User: The target is an MxaD family protein from Mesorhizobium soli.

Target sequence: MLNIIDEFTRACLPGFVLDTRLEPGARVVTFFNGVTAREIIVTLDEERRRLVWGAESPFLKHYNGSAQVFERGGLTCVVWTADFLPDEAAATVGPLMEAGAKAMKVALNRLVEKA

Starting binder sequence: MVKVKARRYGPDGELVAEWDDETDEFKPVSDAPPASTITYEFELPRDASDVDEDEIFEVVLELL

Here is the predicted structure of the unmutated complex.
């Protein structure tokens, strides 16, 4: 009942990506802050619930993202990691990941509430 | 509620920031160089053990 308000908050997050353009084997996304990145899937493993992707952008020498769902200590966890170069790219990667993490927390809390 | 833990690491593996779930912000651990690794952990509460892990992965795929 009180969780109806979360739908309005979540609706504000869809403006995170401004544009997506498809390329062979990749997608090029433009984020709300004007950053563009070309993303490719490295691994999509439904049995292990693991996703690995690369991203290319003028500010990145290297980028690897991974996310996995697993169990730790009887609890279900999602772990999302980004490794990248140069380390100065954290000024751009960090805020993008923070926005994504806030969206993830909201979405996961919604699943927990419905269960 | 889902608990969030997050850390930022420098290029030599040094911890440079740690997430404060109460304020939803990173707190610097020291005078930190820029990070080269950022990790977020989302831990579902114990009373959510009935949530289907495949459904959780679908959320991951939709957001990332």
């Amino acid at each position: 009942m009180l969780n109806i308000i979360d739908e309005f908050t979540r609706a504000c997050l869809p403006g995170f990506v401004l544009d997506t353009r498809l390329e062979p084997g990749a997608r090029v996304v433009t984020f709300f802050n004007g950053v563009t990145a070309r993303e490719i899937i490295v691994t999509l493993d439904e049995e292990r619930r693991r996703l690995v992707w690369g991203a290319e952008s003028p500010f990145l020498k290297h980028y690897n993202g991974s996310a996995q769902v697993f169990e730790r200590g009887g609890l279900t966890c999602v772990v999302w990691t980004a490794d990248f170069l140069p380390d100065e790219a954290a000024a751009t990667v960090g805020p993008l990941m923070e926005a994504g993490a806030k969206a993830m927390k909201v979405a996961l809390n919604r699943l927990v509430e419905k269960a | 509620m889902v608990k969030v833990k997050a850390r930022r690491y420098g290029p030599d593996g040094e911890l440079v920031a740690e997430w404060d779930d109460e304020t939803d912000e990173f707190k610097p651990v020291s005078d930190a160089p820029p990070a080269s690794t950022i990790t977020y952990e989302f831990e579902l509460p114990r009373d959510a053990s009935d949530v289907d892990e495949d459904e959780i992965f679908e959320v991951v795929l939709e957001l990332l």

Expert: All structures and binding effects here are computed predictions, not measurements, and may be mistaken.

User: Binder D54, in the helix, forms a salt bridge with target R49. What does D54N do?

Expert: Predicted affinity is about the same, so the starting design remains the reference. N54 hydrogen-bonds to R49, suggesting that a neutral polar partner can stand in for the charge.

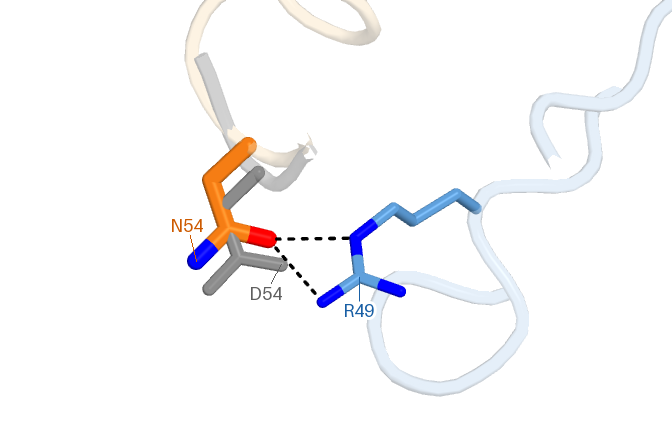
D54N beside target R49, with the old side chain gray, the new one orange and target residues blue, as in all close-ups. Each close-up shows one of several predicted models, with close polar atoms joined by dashes; the text follows the consensus of the predictions, so the two can differ.

User: What about A35S/F42A/A48G? A35 grazes target F84, D87 and A90, and A48 touches V112. F42 pairs its backbone with target V78 and packs against V78, A101, M104 and L108.

Expert: Predicted affinity falls. A42 keeps the backbone pairing but none of the packing, S35 only brushes D87, and G48 has no stable contact. Removing a large ring from between the target's strand and helix is the likeliest cause, though no variant tests it alone.

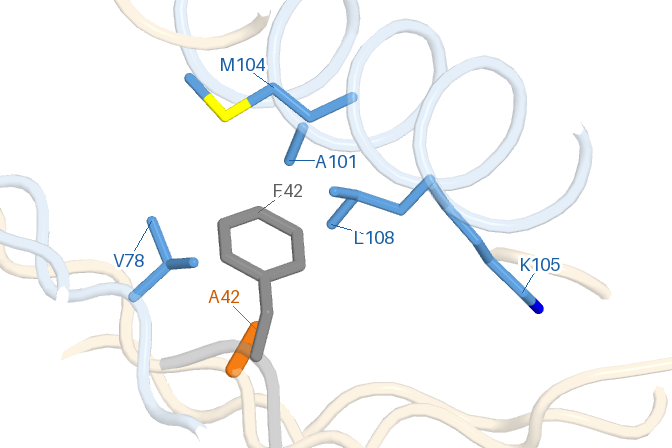
F42A with target V78, A101, M104, K105 and L108.

User: And S36M/E55M/V60F? S36 pairs its backbone with target F84, E55 rests on L111, and V60 contacts V78 and M104.

Expert: This ranks about level with the reference, which stays. M36 adds target L85 and D87, M55 still meets L111, and F60 also reaches L51, A67, Q68 and V69. Binder F57 loses L51 and V69, so the new ring may largely be taking over a neighbor's contacts.

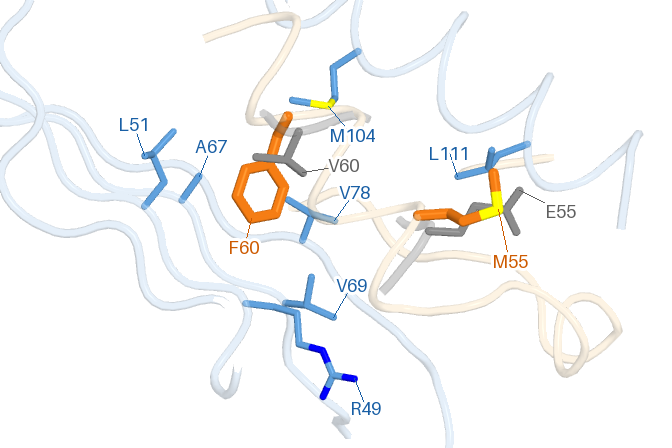
V60F and E55M with target R49, L51, A67, V69, V78, M104 and L111.

User: Binder T39 hydrogen-bonds to the target's W80 backbone and to T81, which it also packs against. How does T39L fare?

Expert: Predicted affinity hardly changes. L39 gives up those contacts and lies against target V79, so nonpolar packing may compensate for the lost polar interactions.

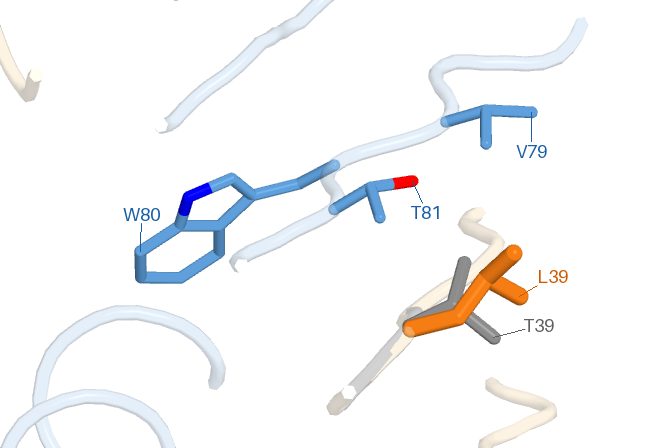
T39L with target V79, W80 and T81.

User: What if E55, which leans on target L111, is changed alone, as E55Q?

Expert: There is no clear predicted gain or loss. Q55 only skims L111, so neither the charge nor that contact seems to matter much.

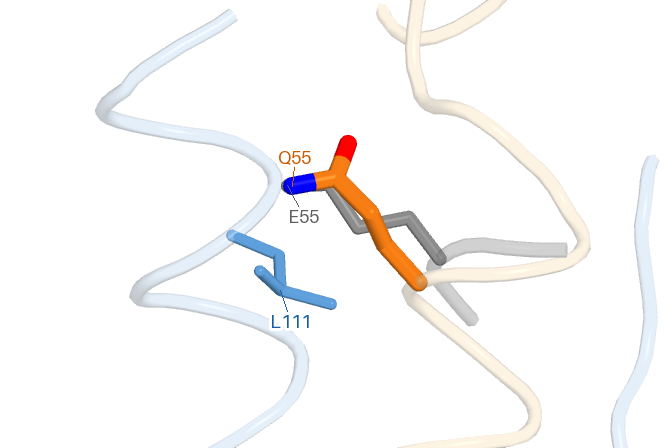
E55Q beside target L111.

User: The binder's M1 lies against target N109. Does M1Q make a difference?

Expert: It scores about the same as the reference. Q1 exchanges the packing for a backbone hydrogen bond to N109, and the terminal position appears not to need a hydrophobic side chain.

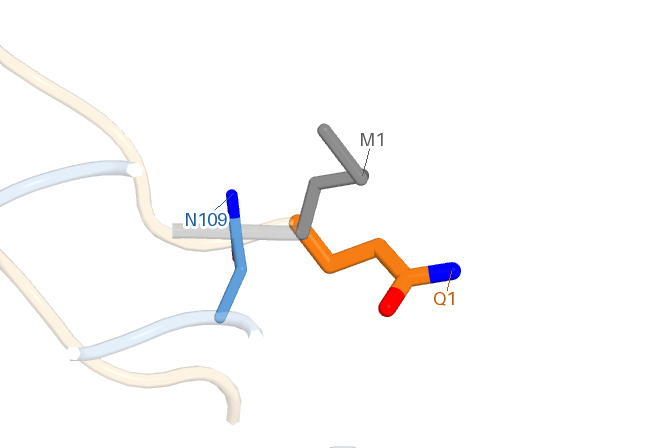
M1Q beside target N109.

User: How about Y40R/E53R/F57L? Y40 pairs with the target's W80 backbone and packs on M97 and A101. E53 contacts V69 and forms a salt bridge with R49, while F57 covers R49, R50, L51 and V69.

Expert: The variant ranks lower. R40 keeps the pairing, touches W80 and M97 and hydrogen-bonds to the M97 backbone, but loses A101. R53 switches its salt bridge to target E71, and L57 retains only R49. Losing aromatic packing and placing a charge in nonpolar surroundings could both hurt, but their effects cannot be separated.

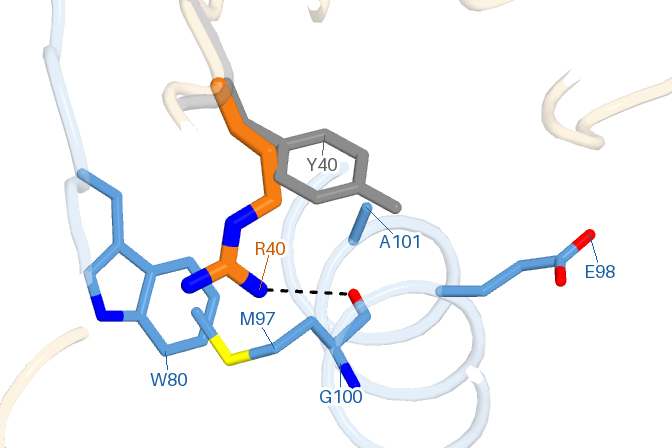
Y40R with target W80, M97, E98, G100 and A101.

User: S36 sits in the binder strand that pairs with the target, its backbone bonded to target F84. What happens with S36T?

Expert: Predicted affinity rises, and this becomes the reference. T36 keeps the pairing and adds packing against target D87. Methionine also reached D87 in a variant with no net gain, so the benefit may owe more to threonine's branched shape, which favors a strand conformation.

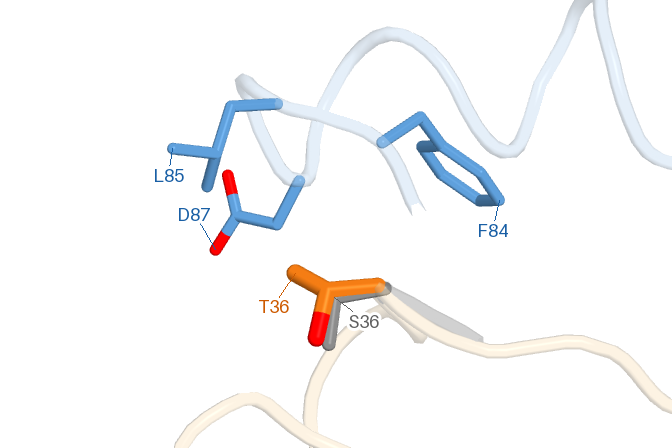
S36T with target F84, L85 and D87.

User: On that background, what does I38V/E55V/L64W do? I38 pairs with target A82 and packs on F84 and M97, E55 touches L111, and L64 sits against W53, W80 and M104.

Expert: It scores below the reference. V38 and V55 keep the same partners and W64 adds target L51, while binder T39 loses its W80 hydrogen bond and its packing on T81. Valine may fill less space at 38, or tryptophan may crowd the site at 64, but the contacts single out no cause.

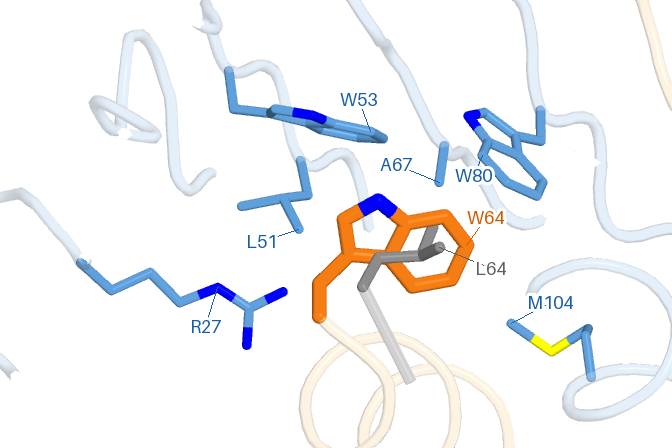
L64W with target R27, L51, W53, A67, W80 and M104.

User: Binder F26 lies in another strand and has no lasting contact with the target. What comes of F26W?

Expert: The result is a predicted gain, so W26 joins T36 in the reference. The new ring only grazes target E98, and binder D24 loses its salt bridge to K105. These contacts do not explain the gain; better packing within the binder is one possibility.

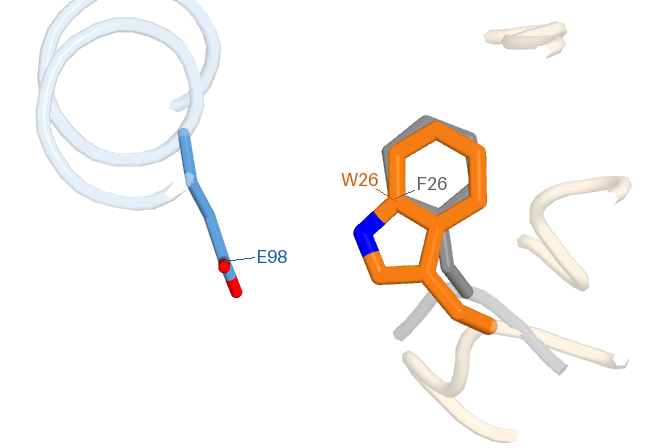
F26W beside target E98.

User: What about Y40L alone, replacing the ring that rests on target M97 and A101?

Expert: Predicted affinity is lower. L40 keeps the backbone pairing and touches W80, M97 and A101, but neighboring binder T39 loses its W80 hydrogen bond and T81 packing. The same T39 contacts went in the arginine variant, so tyrosine's broad, flat ring may seat this stretch of strand better than either replacement.

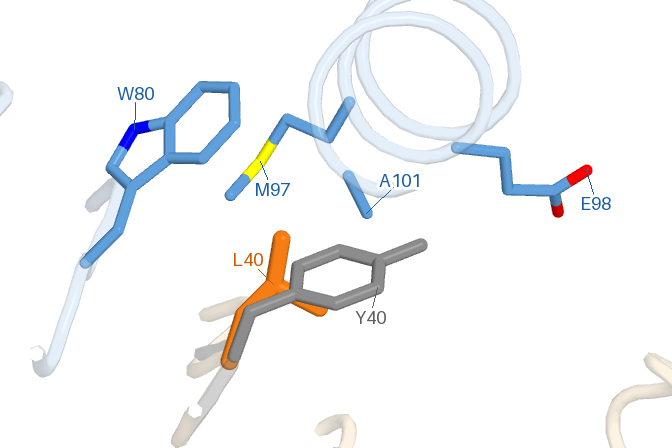
Y40L with target W80, M97, E98 and A101.

User: V60, on the binder's helix, packs against target V78 and M104. How does V60K compare?

Expert: It ranks lower. K60 lies against target A67, W80 and M104 and loses V78, while binder F57 loses L51 and L64 loses W80. Lysine probably pays for putting a charge in a hydrophobic patch without a salt bridge. Size alone is a less likely reason, since the variant with phenylalanine here held level.

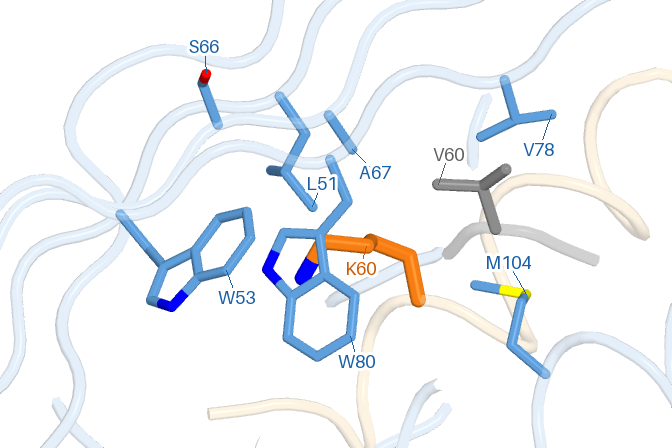
V60K with target L51, W53, S66, A67, V78, W80 and M104.

User: And V2E/T36L/L64E? V2 packs on target L108 and N109, with a backbone hydrogen bond to N109. T36 pairs with F84 and touches D87, and L64 contacts W53, W80 and M104.

Expert: Predicted affinity falls sharply. E2 only brushes target V112, and binder V4 takes over L108 and N109, suggesting a shifted N-terminus. L36 keeps threonine's partners, while E64 retains just W53. Charges at two hydrophobic contacts are plausible causes, though the variant also removes the favorable T36.

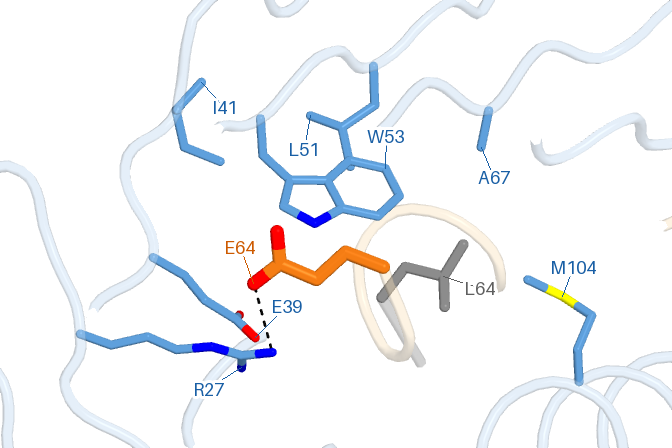
L64E with target R27, E39, I41, L51, W53, A67 and M104.

User: Near the end of the binder's helix, L63 touches target M104. What is the effect of L63V?

Expert: Predicted affinity is essentially unchanged. V63 contacts both A103 and M104, so a smaller nonpolar side chain seems sufficient.

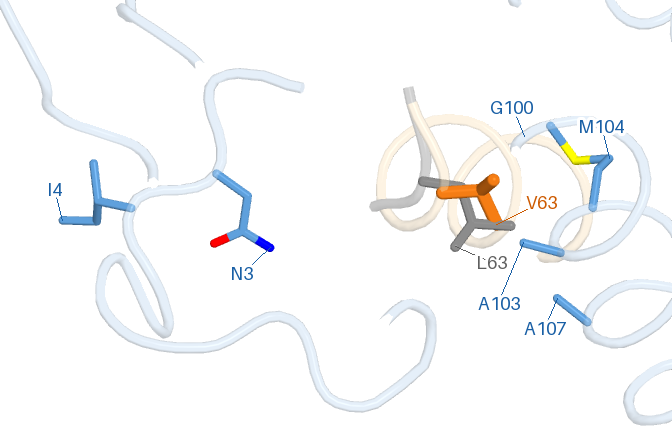
L63V with target N3, I4, G100, A103, M104 and A107.

User: A48, in a binder loop, rests on target V112. What about A48Q?

Expert: The variant ranks alongside the reference. Q48 still meets V112, as binder V51 now does too. There appears to be room for a longer polar side chain, but no advantage in it.

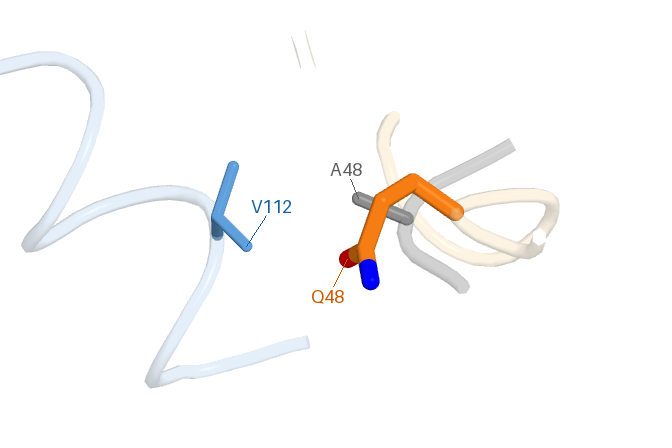
A48Q beside target V112.

User: Binder E53 packs on target R49 and V69 and forms a salt bridge with R49. How does E53Q do?

Expert: It scores about even with the reference. Q53 hydrogen-bonds to R49, keeps the packing and adds T76. As at position 54, a neutral amide seems an adequate partner for this arginine.

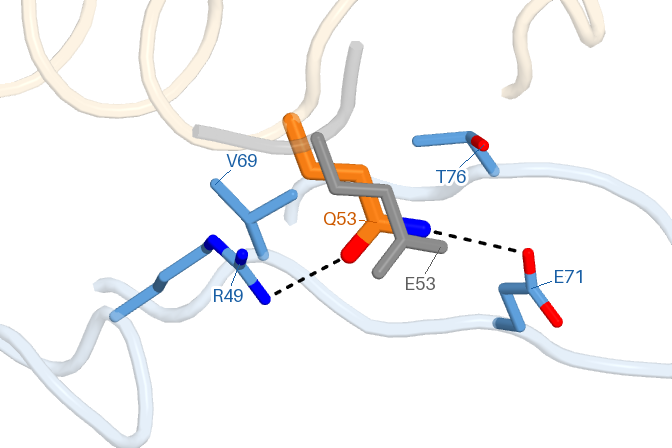
E53Q with target R49, V69, E71 and T76.

User: What does V2L/E43V/P45N do? V2 holds target L108 and N109, E43 forms a salt bridge with R72 and touches L75 and C77, and P45 rests on V112.

Expert: It brings a large predicted loss. V43 keeps the packing without the salt bridge, and N45 leaves V112 and barely reaches L75. L2 moves to V112 while binder V4 takes over L108 and N109, much as in the V2E variant. A displaced N-terminus, the missing charge pair and a looser loop without proline could each contribute.

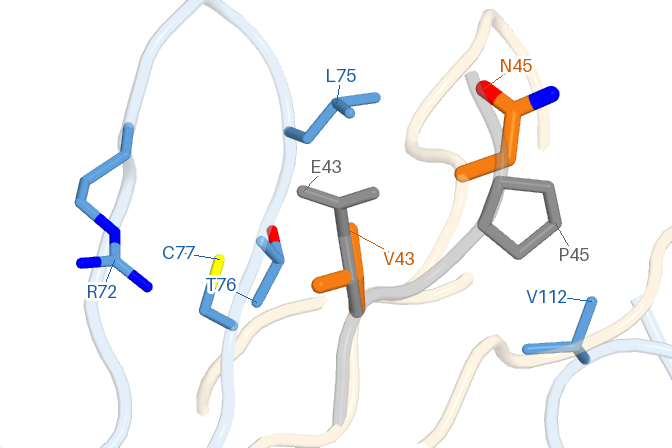
E43V and P45N with target R72, L75, T76, C77 and V112.

User: How about P34Q/R46N/F57Y? P34 touches target D87, R46 lies on L75, and F57 spans R49, R50, L51 and V69.

Expert: Predicted affinity stays about level, leaving the reference as it is. Q34 and N46 keep their partners. Y57 loses L51 but adds packing on target D45 and E46 and hydrogen bonds to the D45 and R50 backbones. With the ring preserved, this may be a roughly even exchange.

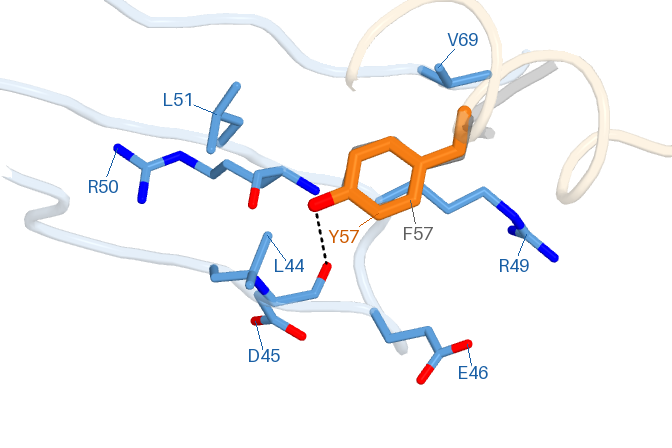
F57Y with target L44, D45, E46, R49, R50, L51 and V69.

User: And R8M/D24E/E53K? R8 grazes target A90 and G94, D24 has no stable contact in the reference, and E53 touches V69 and forms a salt bridge with R49.

Expert: Predicted affinity is higher, and all three mutations enter the reference. K53 forms a salt bridge with target E71 and packs along R49, V69, E71 and T76. M8 makes no steady contact, and E24 only skims E98, K102 and K105. The new charge pair is a plausible contributor, but it is not isolated, and R53 made the same bridge in a variant that ranked lower.

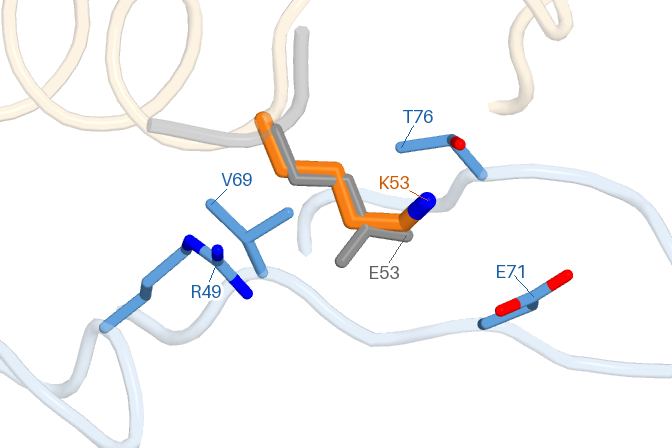
E53K with target R49, V69, E71 and T76.

User: Which design ranks highest overall?

Expert: The one carrying R8M/D24E/F26W/S36T/E53K. Its predicted affinity is far above that of the start, and its interface is modelled with confidence.

Final sequence: MVKVKARMYGPDGELVAEWDDETEEWKPVSDAPPATTITYEFELPRDASDVDKDEIFEVVLELL

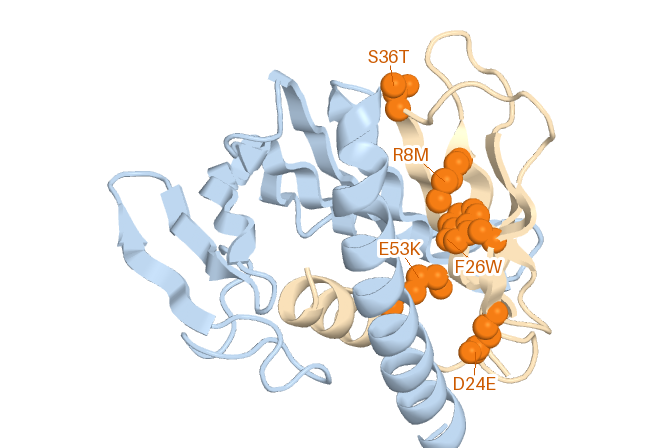
The whole final complex, with the target pale blue, the binder pale orange and side chains that differ from the start as orange spheres.

User: What does this target want from a binder?

Expert: The predictions favor a strand whose positions 36, 38, 40 and 42, followed by 44, pair backbones with target F84, A82, W80, V78 and T76. Threonine is preferred over serine at 36, and tyrosine over leucine at 40. I38 and F42 supply hydrophobic packing that looks worth keeping, although they were only shortened alongside other mutations.

On the binder's helix, the predictions favor an aromatic ring at 57 and nonpolar side chains at 60, 63 and 64, covering target L51, W53, V78, W80 and M104. Away from this core, tryptophan is favored at 26 for unclear reasons. Lysine at 53, facing target E71, is supported only together with M8 and E24. Positions 1, 39, 48, 54 and 55 tolerate substitution, and extra contacts alone do not ensure a predicted gain.

The predictions argue against charge in the hydrophobic patch, most clearly at 60 and possibly at 40 and 64, and against removing the interface's aromatic rings. They also suggest caution with V2, E43 and P45, which were replaced only in variants with large predicted losses.